Q: The target is a bacterial DUF892 family protein.

Target sequence: MELQDHLHATLKGMMEAINTGATESLVAQIKKIDEIGEALGTEAPPMLRHYLEKRSYAKALDFLEGRDETAAPNC

Starting antibody Fv, numbered sequentially along each chain: VH: QVELVQSGAEVKKPGESLKISCKGSGYTFTKDSIGWVRQAPGKGLEWMGEIFPKSSFTEYSPSFQGQVTISADKSISTAYLQWSSLKASDTAMYYCAREDDDILALDYWGQGTLVTVSS VL: DIALTQPASVSGSPGQSITISCTGTSSHVGQLALVSWYQQHPGKAPKLMIYEASKRPSGVSNRFSGSKSGNTASLTISGLQAEDEADYYCSSPDFIRDIFVFGGGTKLTVL

Computed backbone of the complex, before any changes:
Amino acid sequence: MELQDHLHATLKGMMEAINTGATESLVAQIKKIDEIGEALGTEAPPMLRHYLEKRSYAKALDFLEGRDETAAPNC
Amino acid sequence: QVELVQSGAEVKKPGESLKISCKGSGYTFTKDSIGWVRQAPGKGLEWMGEIFPKSSFTEYSPSFQGQVTISADKSISTAYLQWSSLKASDTAMYYCAREDDDILALDYWGQGTLVTVSS
Amino acid sequence: DIALTQPASVSGSPGQSITISCTGTSSHVGQLALVSWYQQHPGKAPKLMIYEASKRPSGVSNRFSGSKSGNTASLTISGLQAEDEADYYCSSPDFIRDIFVFGGGTKLTVL
């Protein structure tokens, strides 16, 4: 499984959990996202790295799903 | 050990500019963000926005977007809050606070800068 | 949008336990897992008392405890002392808007 696919699944699950209040694992999910972001390092797209560093999880998810209207595709 | 030291109290007139400062020490300044919090006299705490000194990226509360400028000079471990034209309604105590990346909370606070804007 | 509602005031006698509530909107209830609590004495900067709903920073008395249930977080102060008289604020991140939100604050009076 590619790291970006794992990141996408984790972010999606976390944002769904936030919206439904099912957040028993929220801290663990945040830590997992941090681990994947570190593993991707400079190989991650610059805007995705930026969103993860500032903890903009909704924007990171939008980026991975091609919904980031404010970013160039090759940032 | 971790310490945030803010610039001194200011007395200003409406229309004047102002830049107040927050100097961090005892930690790696670029590792954590610095937030700014307003407290009008007798009122509660209002989060204004924050800066990530490593990238210079800023976030603003919608209520303060376009009203102030947040900046930092990482070479001297200092964050700034700036107005181009003060209003009487800007009279308040202004705090800087460090958001620790691991705990997502404001763990260390500056002593506050009282800004008084009066005609 | 997260809105955090606190009672305007609470009171108690020395030695009693008191609880301050912080109620979030249903649309962002899950972010209460990251609630933090701040104590502010008059004329002083706020001090972090609780983070991640229930964790205490080093140097904060174990008389302070935090919990959450549903869309409400609670700060409990046991063995109430005169120096606990202060304003208390809850706060939570809003990951959708990328901001922090403070509750309106609660004035604790020790009688």

A: Every structure and outcome here is a computed prediction, not a laboratory measurement.

Q: Heavy Leu104, in CDR-H3, rests against target Ile30 and Arg55. Tell me if L104Y compromises binding.

A: No, predicted binding is intact. Tyrosine keeps both contacts and hydrogen-bonds to Arg55, with no evident benefit. The start remains the working design.

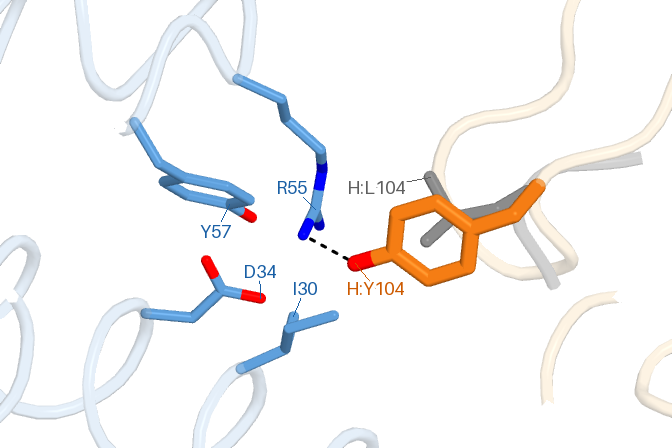
Heavy L104Y, with the old side chain gray, the new one orange, and target residues including Ile30 and Arg55 blue. Only one of the repeated predictions is pictured each time, with dashes for its possible hydrogen bonds; the discussion ignores those that don't recur across predictions.

Q: Light Phe95, in CDR-L3, lies against target Ile30 and Tyr57. What verdict would you give F95W?

A: Unfavourable; predicted binding goes down, so phenylalanine stays. No reliable binding arrangement emerges, but the larger ring may not fit this hydrophobic patch.

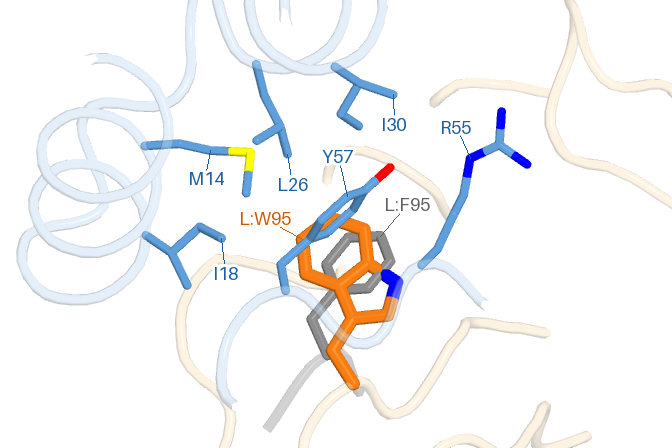
Light F95W near target Ile18, Ile30 and Tyr57.

Q: Heavy Phe52, in CDR-H2, touches target Lys54. State how F52W alters the interaction.

A: Its predicted strength is unaltered, and the edit is dropped. Tryptophan also reaches target Glu53, but heavy Asp101 loses its salt bridge to target Arg55, perhaps cancelling any gain.

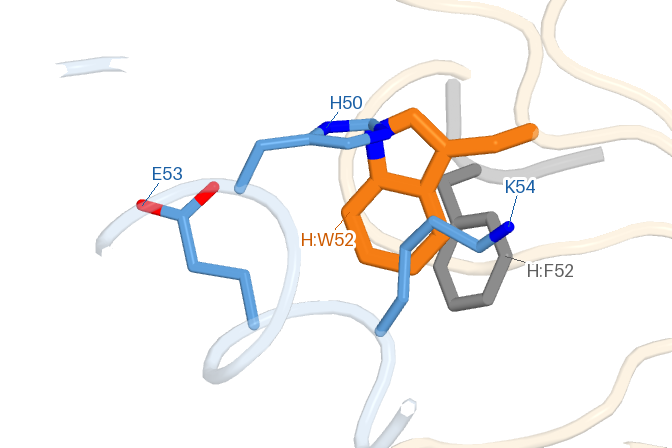
Heavy F52W beside target Glu53 and Lys54.

Q: Heavy Leu104 contacts target Ile30 and Arg55, while light Gly30's backbone, in CDR-L1, hydrogen-bonds to target Thr23. If built, would heavy L104W/light G30Y beat the working design?

A: Probably not; they are predicted to be even, so neither edit stays. Tryptophan exchanges target Ile30 for Tyr57. Tyrosine gives up the Thr23 bond, packs around target Ile18, and hydrogen-bonds to target Gln29 and the Leu26 backbone. These trades may balance.

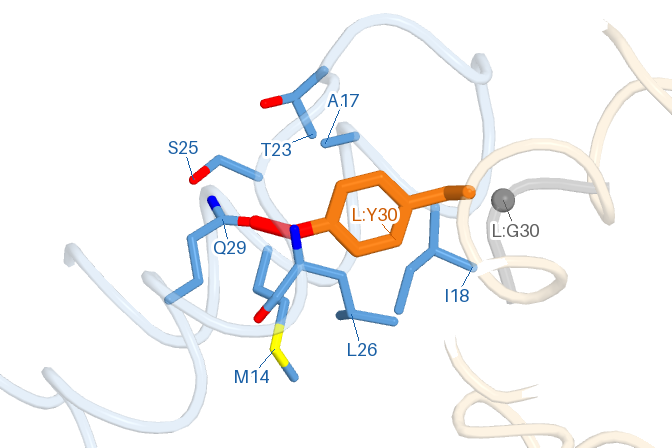
Light G30Y among target Ile18, Thr23, Leu26 and Gln29.

Q: Light Ser27 grazes target Ile18, and light Phe95 meets target Ile30 and Tyr57. Does S27E/F95P compromise binding?

A: Yes, predicted binding is compromised, and both are discarded. The docking is uncertain. Proline removes an aromatic ring and may distort the loop, though S27E could share the blame.

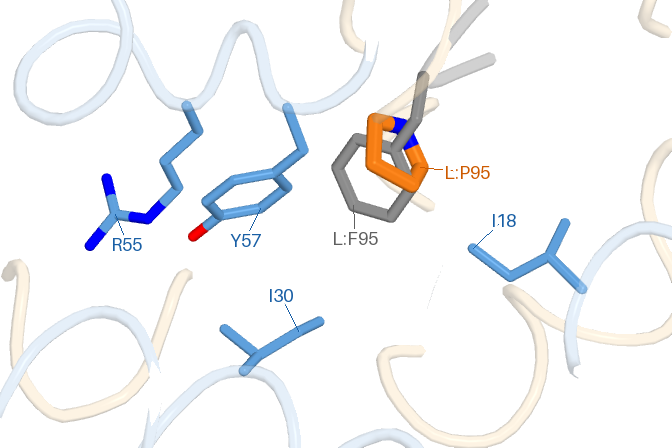
Light F95P near target Ile30 and Tyr57.

Q: Back at heavy Phe52, against target Lys54, what is your verdict on F52Q?

A: Neutral; predicted binding is flat, and the working design stands. Glutamine still touches Lys54 and hydrogen-bonds to the backbone of target Glu53, suggesting that a ring is optional here.

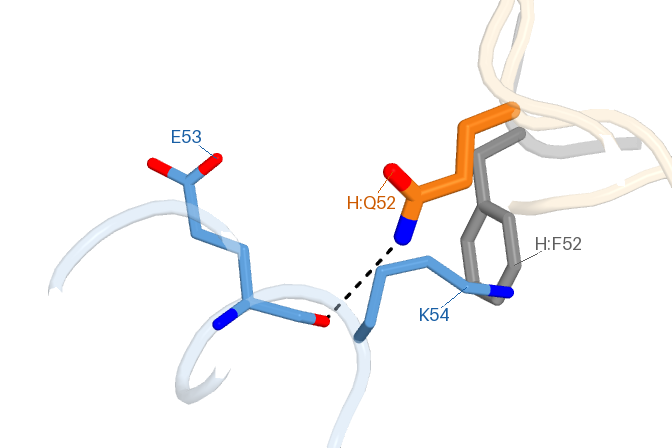
Heavy F52Q beside target Glu53 and Lys54.

Q: Heavy Leu104 sits on target Ile30 and Arg55; light Val29 has no consistent target contact. How does heavy L104F/light V29I alter the interaction?

A: The modelled interaction is enhanced, making this the working design. Phenylalanine keeps leucine's partners, isoleucine makes no lasting contact, and the salt bridge to target Arg55 passes from heavy Asp101 to heavy Asp102. A flat ring may suit arginine, or isoleucine may support its loop; neither edit can be credited alone.

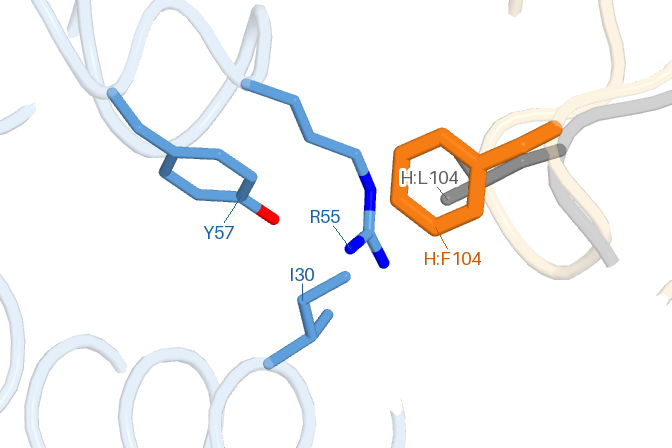
Heavy L104F with target Ile30, Arg55 and Tyr57.

Q: Light Gln31 now touches target Ile18 and Leu26. Would a Q31M variant beat the working design?

A: Probably not; predicted binding is level, so glutamine stays. Methionine retains only Ile18, which light Ile96 stops touching. Extra hydrophobicity seems to buy nothing here.

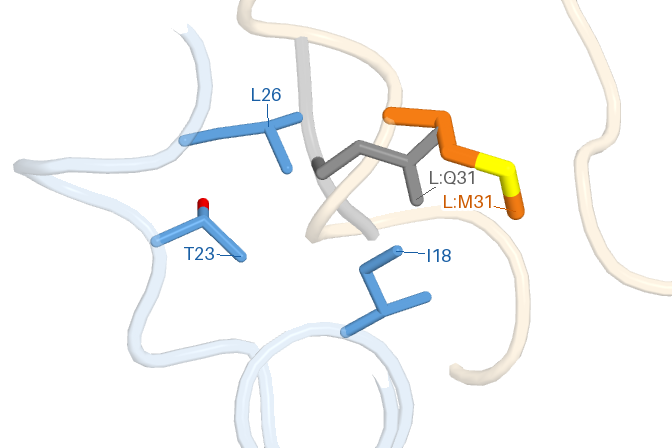
Light Q31M near target Ile18 and Leu26.

Q: Light Asp98, in CDR-L3, contacts target Ser56 and forms a salt bridge with target Lys59. Tell me if D98Y compromises binding.

A: Yes, predicted binding falls sharply, and aspartate stays. The variant cannot be placed with confidence. Replacing a small acid with a bulky neutral ring probably sacrifices an important charge pairing.

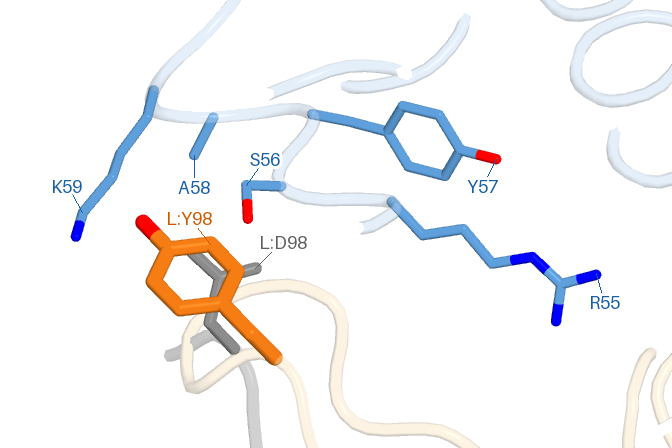
Light D98Y near target Ser56 and Lys59.

Q: Heavy Asp101, in CDR-H3, now holds target Arg55 through a backbone hydrogen bond. What verdict would you give D101L?

A: Favourable; predicted binding goes up, and the edit joins the working design. Leucine keeps that bond and lies along target Lys54 and Arg55, while light Asp98 gains a salt bridge to that lysine and a hydrogen bond to target Ser56. The old charge was probably dispensable, and leucine can cover the hydrocarbon stems of these basic residues.

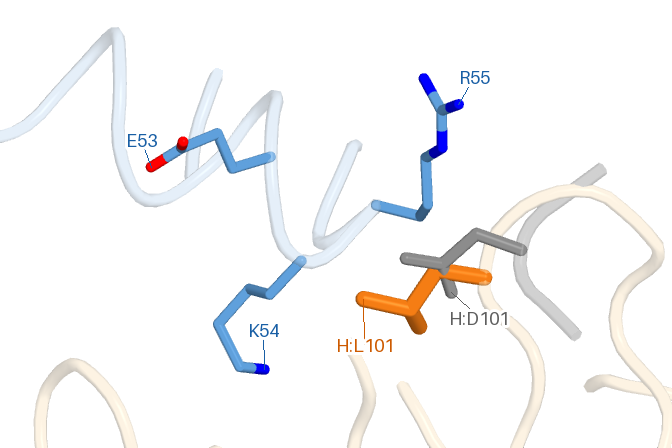
Heavy D101L beside target Lys54 and Arg55.

Q: Light Gln31 now only brushes target Thr23. State how Q31D alters the interaction.

A: Predicted binding is essentially unchanged, so the edit is left out. Aspartate nestles against Thr23, hydrogen-bonding through backbone and side chain. Those bonds may merely repay the cost of shedding water.

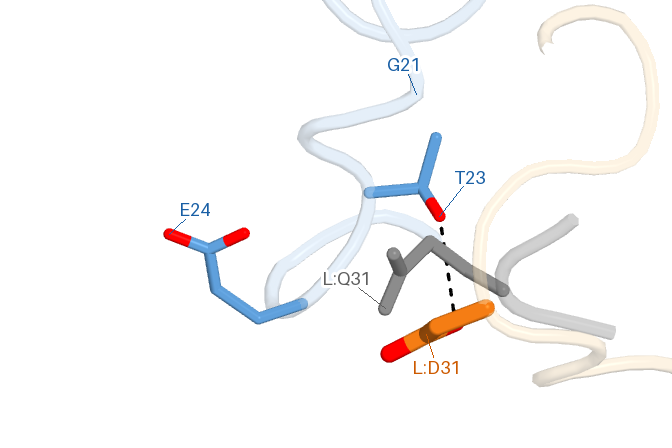
Light Q31D near target Thr23 and Glu24.

Q: Heavy Phe57, in CDR-H2, touches target Met47, Tyr51, Lys54, Thr70 and Pro73. Assuming F57W were built, would it beat the working design?

A: Most likely, yes, by a wide predicted margin, so it is carried forward. Tryptophan trades target Met47 and Pro73 for His50 and Lys59. Its broader ring probably fits these aromatic and lysine side chains better, outweighing a lost salt bridge between heavy Glu50 and target Lys54.

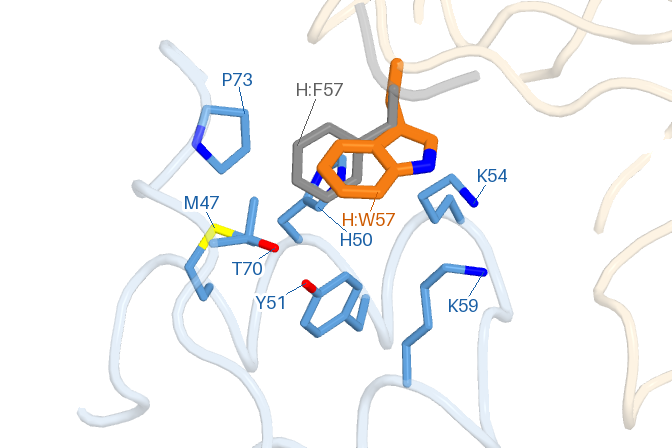
Heavy F57W among target His50, Tyr51, Lys54, Lys59 and Thr70.

Q: Heavy Leu101 covers target Lys54 and Arg55, with its backbone bonded to the latter. Does L101R compromise binding?

A: Yes, predicted binding weakens, so leucine stays. Arginine gains a salt bridge to target Asp34 and hydrogen bonds to the target backbone, but brings positive charge close to target Arg55, which loses its bridge to heavy Asp102. Repulsion plausibly outweighs the new bonds.

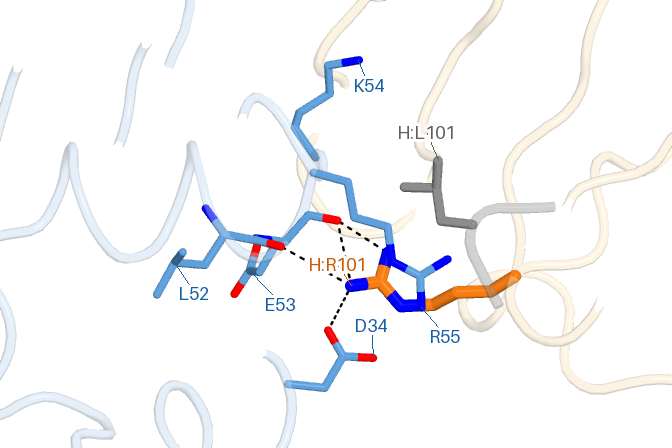
Heavy L101R with target Asp34, Glu53 and Arg55.

Q: Heavy Trp57 spans the patch around target Tyr51, while light Asp98 bonds with target Lys54, Ser56 and Lys59. What is your verdict on heavy W57F/light D98R?

A: Strongly unfavourable; predicted binding drops steeply, and neither edit stays. No dependable complex emerges. The pair undoes a helpful edit and puts positive charge beside lysines, so both probably contribute.

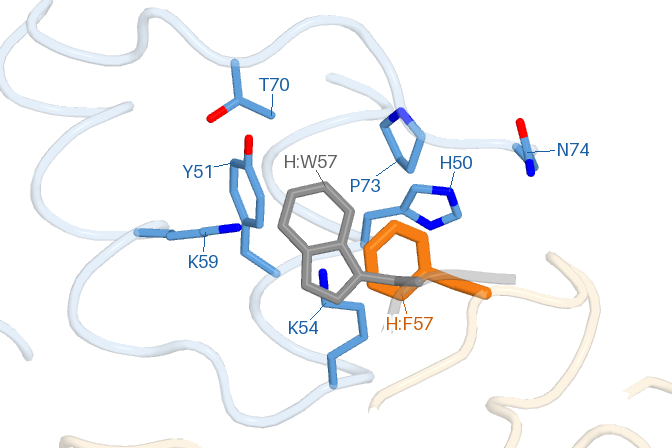
Heavy W57F among target His50, Tyr51, Lys54 and Lys59.

Q: Heavy Leu101 lies along target Lys54 and Arg55, and light Ile96 touches target Ile18. How does heavy L101Y/light I96F alter the interaction?

A: The modelled interaction is greatly diminished, and the pair is dropped. Yet tyrosine preserves leucine's contacts, and phenylalanine adds target Met15 and Asn19. The contacts do not explain the loss or identify the edit responsible.

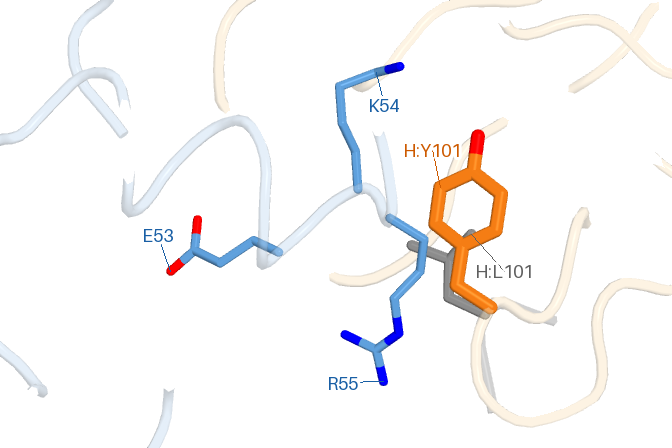
Heavy L101Y beside target Lys54 and Arg55.

Q: Which design is best overall?

A: The one carrying heavy F57W/D101L/L104F and light V29I. It is predicted to bind far better than the start, with a confidently modelled interface.

Its sequence: VH: QVELVQSGAEVKKPGESLKISCKGSGYTFTKDSIGWVRQAPGKGLEWMGEIFPKSSWTEYSPSFQGQVTISADKSISTAYLQWSSLKASDTAMYYCAREDLDIFALDYWGQGTLVTVSS VL: DIALTQPASVSGSPGQSITISCTGTSSHIGQLALVSWYQQHPGKAPKLMIYEASKRPSGVSNRFSGSKSGNTASLTISGLQAEDEADYYCSSPDFIRDIFVFGGGTKLTVL

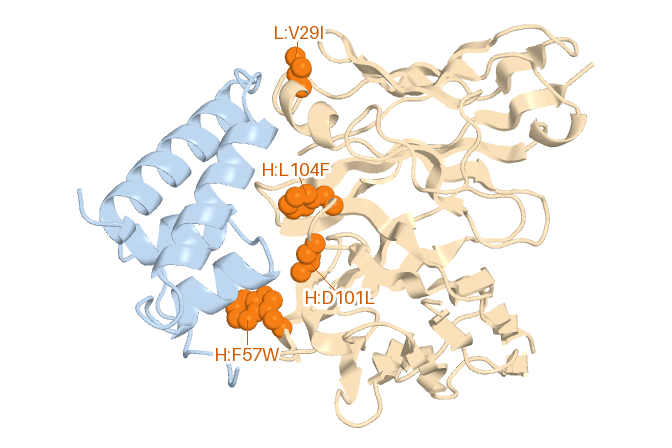
The final complex, with the target pale blue, the binder pale orange and side chains that differ from the start as orange spheres.

Q: What does this target want from a binder?

A: The predictions favour nonpolar packing and complementary charge around target Lys54, Arg55 and Lys59. That means tryptophan at heavy 57, leucine at heavy 101 and aspartate at light 98, with heavy Glu59 and Asp102 supplying further salt bridges. Against target Ile30 and Tyr57, they favour phenylalanine at light 95 and possibly heavy 104, whose gain comes paired with light V29I. Heavy 52 and light 31 tolerate some variety.

They argue against arginine at heavy 101, losing the acid at light 98, enlarging light Phe95, and the pairs light S27E/F95P and heavy L101Y/light I96F. Extra hydrogen bonds alone do not reliably improve predicted binding.